How can a small protein grip a site that mixes exposed backbone, oily side chains and charged loops? Polar groups need partners to replace the water they lose, while hydrocarbon needs a close fit. Here that site belongs to a dienelactone hydrolase domain-containing protein. All structures and outcomes come from computer prediction, and none is confirmed by experiment.

Target: MAAVSTLSNGKVGLIGSCSGGRQAFLYACKRDDIDCVVDLWGGRVVQAEDDRPEKQPVQPIDMTSELSCPLLGIFGNDDRAPNVEQVNQHEEELKKHSKDYEFHRYDDAGHGIWYYYTPLYRVEQAIDSWQKTFAFFEKHLSV

Starting minibinder: QVRVTRYPYGKIYYNFESEDGTKLLFIYSESDDDEDEDYEEVIENIDEALNSGEEVDEDSPEAHIVNRLRRFLRRLR

Modelled complex:
Amino acid sequence: MAAVSTLSNGKVGLIGSCSGGRQAFLYACKRDDIDCVVDLWGGRVVQAEDDRPEKQPVQPIDMTSELSCPLLGIFGNDDRAPNVEQVNQHEEELKKHSKDYEFHRYDDAGHGIWYYYTPLYRVEQAIDSWQKTFAFFEKHLSV
Amino acid sequence: QVRVTRYPYGKIYYNFESEDGTKLLFIYSESDDDEDEDYEEVIENIDEALNSGEEVDEDSPEAHIVNRLRRFLRRLR
């Protein structure tokens, strides 16, 4: 589809939370038309073989070699999905393929640290991760 | 300008565009539980959301995040 937006000279960024973070990462692996991607605590990038839905025969981490743009990841160390081991596995895959990425991992934080309306909110970690996110966007979306 | 595309199962796409044409797409979800997630459908939905959507017209729990992203994009040169 040759819409005006596909011909824009502007920059394009993606950012997603939870499953949206996984989906943003997937998009950045399957397309080459965005300039940066942010994964906010996106689970199921690493999937056990016996926990893969039929429509997901390949786990997202296995697409890491195709990542087309810089990636920022924001994770809490108390999260159950992704847990620290899964975040470690993803980071090692990114390193293996020499990808441009930065991960920030926060102690005393779980899933959804920006959701100020829930018990998951973590004020200090949210402030720091917002600063990291804005710096990342400024670096990659400025012309 | 902020535009929104809503899906029936709680996934919301916020498409931000600056005056100089820079775009940001925020894929909001509070859950990782997407057993029906089809990778090709995900890609198609994101392609669609980058090019469409309706004007934002309502308060939401995630409005704080949406407003911070909108304000940031306005300042970006």

Names such as Y115 always denote target residues, while binder residues go by position. Each mutant is compared with the parent sequence, the best design so far.

## Mutant 1

Is the predicted effect on affinity of L to I at position 24, E to Y at 35 and E to D at 62 positive, negative or null?

Result: Negative. Position 24 keeps F137 and gains L141 but leaves G13 and I15, so isoleucine may fit less well against the target strand. The other two lose only marginal contacts.

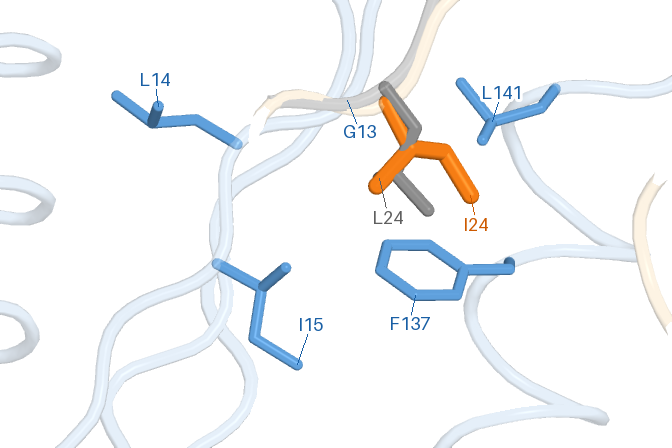
L to I at position 24 near target G13, I15, F137 and L141, with the old side chain gray, the new orange and the target blue. The close-ups each come from a single predicted structure, whose polar contacts are dashed; the text counts only contacts that most of the models share.

## Mutant 2

Are K to I at position 11, D to N at 20 and F to L at 26 predicted to be affinity-enhancing, affinity-reducing or neutral?

Result: Affinity-enhancing, making this the parent sequence. Position 20 gains a backbone hydrogen bond to S8, position 26 still touches I15, and position 11 loses its bond to S19. No single mutation can be credited.

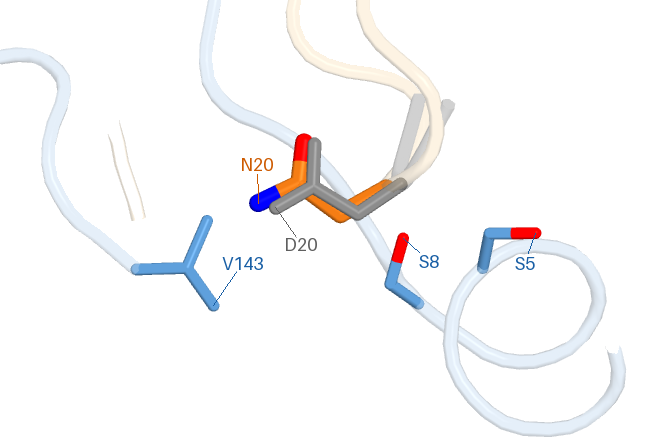
D to N at position 20, with target S5, S8 and V143.

## Mutant 3

Do T to E at position 22, S to L at 29 and Y to I at 39 loosen the predicted hold?

Result: Yes, greatly. The binder shifts: position 29 takes the backbone pairing with I15 and S17 that position 27 had, suggesting a slipped strand. Position 22 leaves K11, and position 39 loses Q56, V58, P60 and M63.

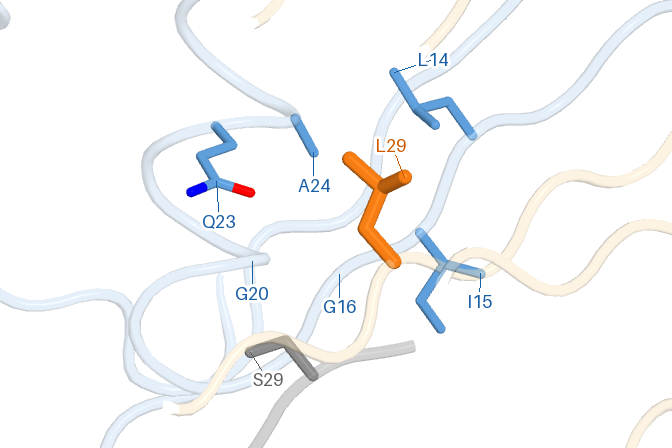
S to L at position 29 near target I15, G20, Q23 and A24, with the old binder laid onto the new pose.

## Mutant 4

Suppose E to K at position 19, D to A at 36 and I to W at 46 are introduced. What happens to predicted binding?

Result: It weakens. Tryptophan trades Q23 for V12, L14, R31 and I34, but position 22 loses its bond to K11. The large ring may disturb its surroundings. Positions 19 and 36 make little or no contact.

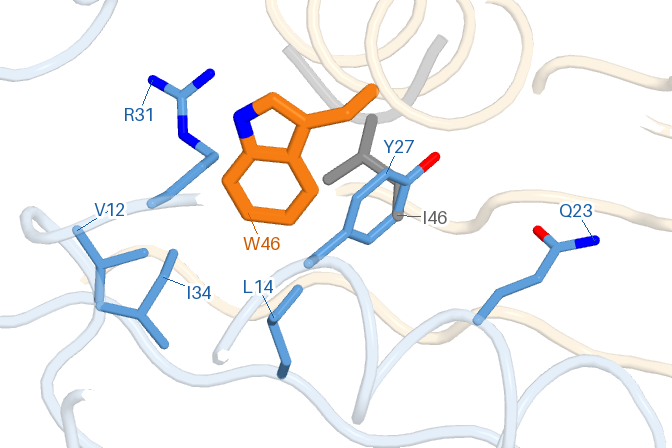
I to W at position 46, with target V12, L14, Q23, Y27, R31 and I34.

## Mutant 5

Any predicted binding penalty from S to N at position 18, Y to F at 28 and R to E at 74?

Result: None; it's a bonus, and this becomes the parent sequence. Position 28 still rests against Y115 but loses its hydroxyl bond to Y117, which appears dispensable. Positions 18 and 74 lie off the interface, and the gain has no clear source.

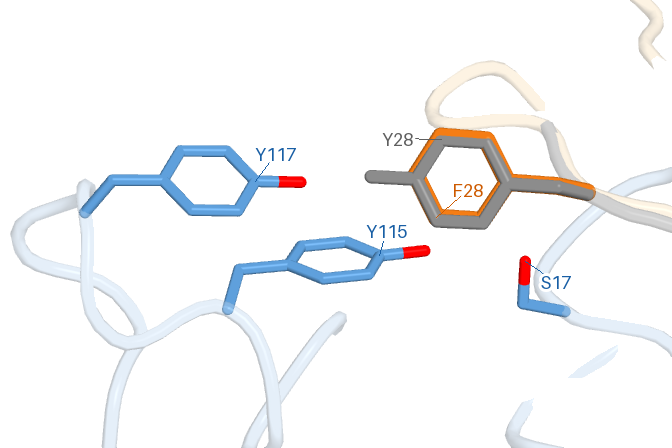
Y to F at position 28, with target S17, Y115 and Y117.

## Mutant 6

What sign does the predicted affinity change take with D to W at position 32, I to V at 43 and E to D at 62?

Result: Negative. Tryptophan keeps H111 and reaches A81 but gives up aspartate's bonds to the S19 and G43 backbone, a possible cost. Positions 43 and 62 keep their neighbours.

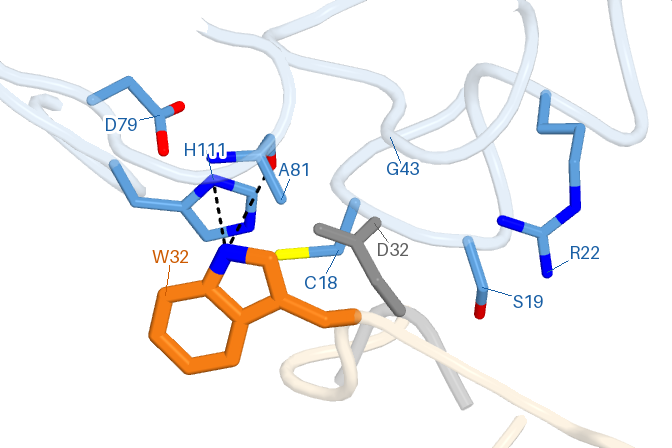
D to W at position 32, with target S19, G43, A81 and H111.

## Mutant 7

How are S to F at position 31, E to K at 62 and F to L at 72 classed for predicted affinity?

Result: Affinity-reducing. All three retain their contacts, leaving the cause unclear. Leucine may cover the rings of F134 and F137 less fully than phenylalanine.

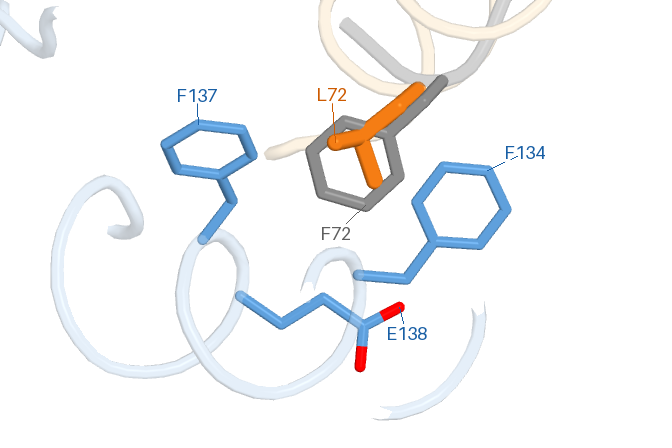
F to L at position 72, with target F134, F137 and E138.

## Mutant 8

Is the modelled hold reduced by Y to G at position 7, I to L at 43 and E to P at 55?

Result: No, it becomes firmer, and these mutations join the parent sequence. Leucine meets Y27, K30 and R31 just as isoleucine does, and the other two positions lack steady target contact. The contacts do not explain the gain.

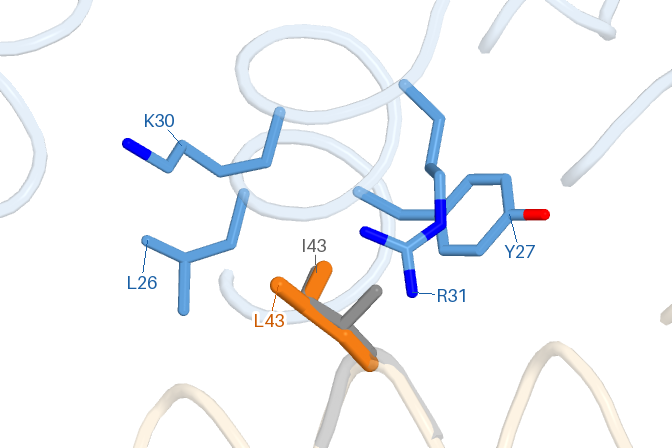
I to L at position 43, with target L26, Y27, K30 and R31.

## Mutant 9

Suppose the binder takes I to V at position 27, F to N at 28 and L to F at 76. How does predicted binding respond?

Result: It weakens. Valine keeps the strand pairing but no longer reaches A24, and asparagine swaps contact with Y115 for a bond to S17. Lost nonpolar contact is a plausible cause. Position 76 keeps its partners.

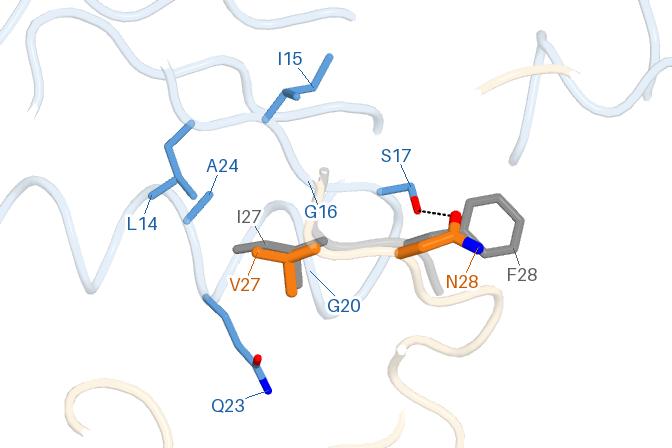
I to V at position 27 and F to N at 28, with target I15, S17, G20 and A24.

## Mutant 10

Do I to V at position 11, L to R at 26 and E to G at 62 carry a predicted binding penalty?

Result: Yes. Arginine still touches I15 but brings charge to a nonpolar neighbour, which may explain why position 29 loses its bonds to S17 and Y115. Positions 11 and 62 have little contact to lose.

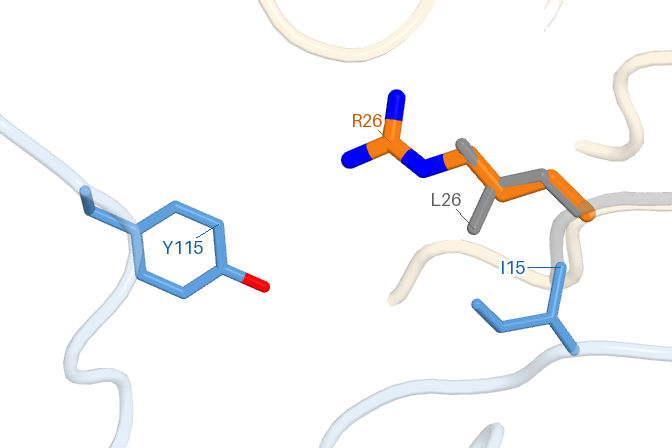
L to R at position 26, with target I15 and Y115.

## Mutant 11

Is the computed effect on affinity of Y to D at position 39, P to I at 61 and R to W at 68 positive, negative or null?

Result: Strongly negative. Aspartate gains a salt bridge with R22 but loses tyrosine's contacts with V58 and M63, so charge seems a poor substitute for the ring. Position 61 also leaves Y117, and position 68 leaves F134.

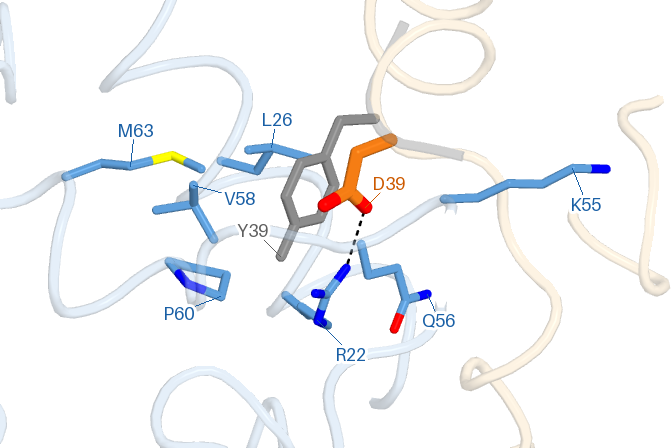
Y to D at position 39, with target R22, L26, Q56, V58 and M63.

## Mutant 12

Which affinity class is predicted for L to I at position 25, E to D at 37 and E to T at 62?

Result: Affinity-reducing. Position 37 loses its salt bridge with R22 and its bond to Q23, probably because aspartate is too short. Contacts at positions 25 and 62 are unchanged.

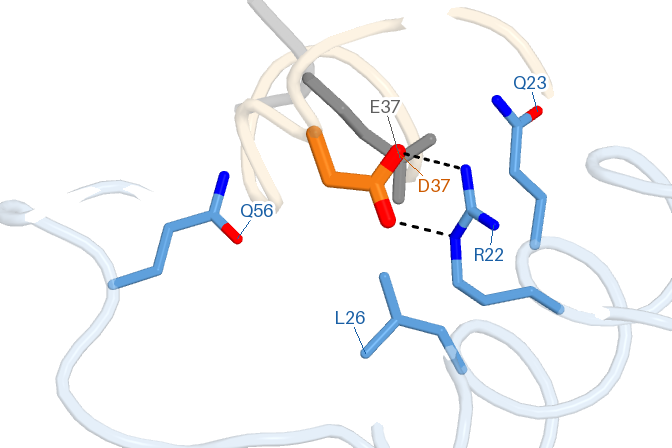
E to D at position 37, with target R22, Q23, L26 and Q56.

## Mutant 13

Do F to Y at position 28, L to I at 43 and H to D at 64 lessen the predicted hold?

Result: No, it stays about the same, and the parent sequence stands. Positions 28 and 43 regain their starting residues with the same neighbours, suggesting either choice serves. Position 64 loses W114 and Y117 but keeps Y116.

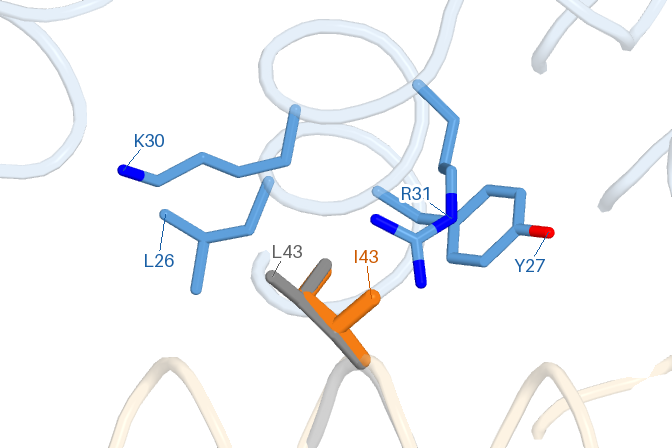
L to I at position 43, with target L26, Y27, K30 and R31.

## Mutant 14

Suppose N to G at position 20, L to F at 26 and S to D at 31 go in. What becomes of predicted binding?

Result: Little changes, so the parent sequence stays. Position 31 bonds to S19 through its backbone, which aspartate preserves. Either hydrophobic residue at position 26 meets I15, and position 20 only grazes the target.

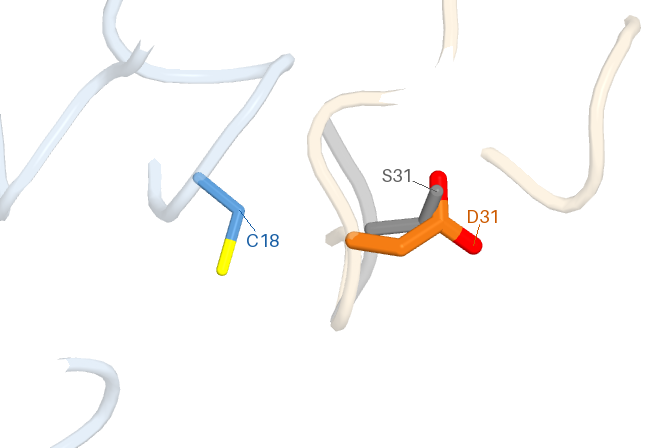
S to D at position 31, with target C18.

## Mutant 15

Is there a predicted binding penalty from D to R at position 32, E to L at 35 and F to Y at 72?

Result: None, and no bonus either, so none is kept. Arginine loses aspartate's hydrogen bonds and sits near the like-charged R80. New bonds from position 72 to F134 and E138, and from position 35 to Q56, may compensate.

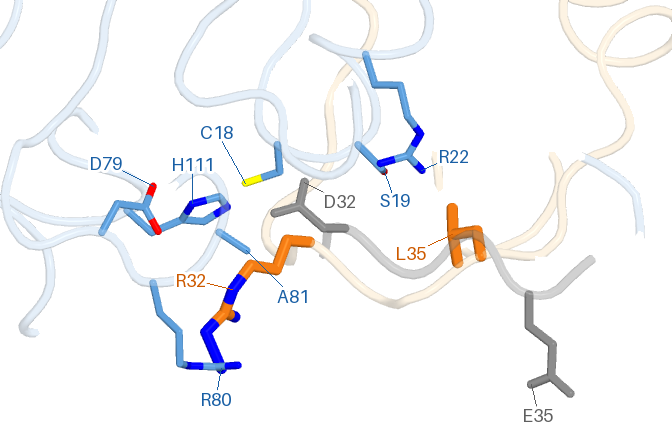
D to R at position 32 and E to L at 35, with target S19, R22, R80 and H111.

## Mutant 16

Which way does predicted affinity move with L to H at position 24, S to P at 29 and E to I at 30?

Result: Sharply down. Proline lacks both a backbone NH and serine's hydroxyl, and the bonds to S17, S19 and Y115 vanish. Position 30 loses Y115 and Y117, and position 24 leaves G13 and I15. Both ends of the strand seem affected.

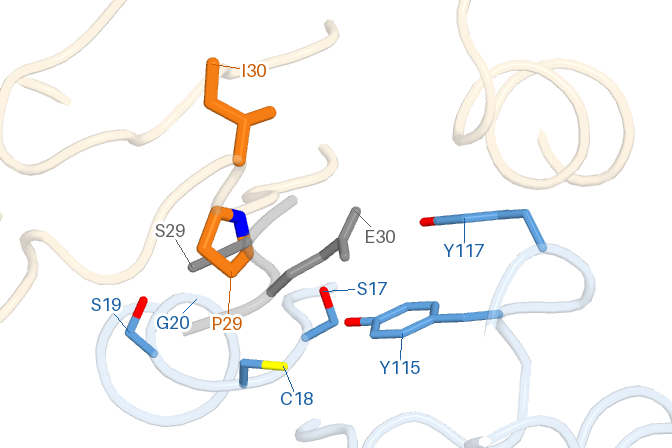
S to P at position 29 and E to I at 30, with target S17, S19, Y115 and Y117.

## What does this target want?

The best design is mutant 8, which also carries the mutations of mutants 2 and 5 and is predicted to bind far better than the start.

Final sequence: QVRVTRGPYGIIYYNFENENGTKLLLIFSESDDDEDEDYEEVLENIDEALNSGEPVDEDSPEAHIVNRLRRFLERLR

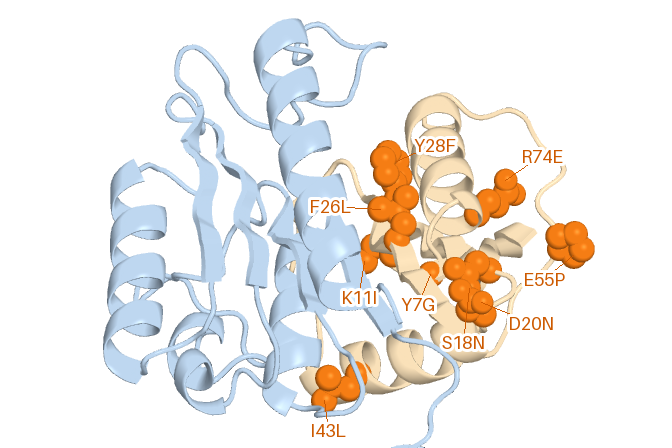
The final complex, with the target pale blue, the binder pale orange and side chains that differ from the start as orange spheres.

Because mutations come in groups, single-position lessons are inferences. The predictions favor a binder strand, positions 23 to 29, whose backbone pairs with the target from K11 to S17. It suits leucine at 24, leucine or phenylalanine at 26, isoleucine at 27, an aromatic ring at 28 against Y115, and small, polar serine at 29.

Beyond the strand, they favor glutamate at 37 to reach R22, tyrosine at 39 against V58 and M63, leucine or isoleucine at 43 beside Y27, and an aromatic ring at 72 against F134 and F137. Aspartate at 32 bonds well but appears replaceable.

They disfavor charge at 26, tryptophan at 32 or 46, and a shorter acid at 37. The largest predicted losses all include replacing serine at 29 or tyrosine at 39, so those are the first residues to preserve.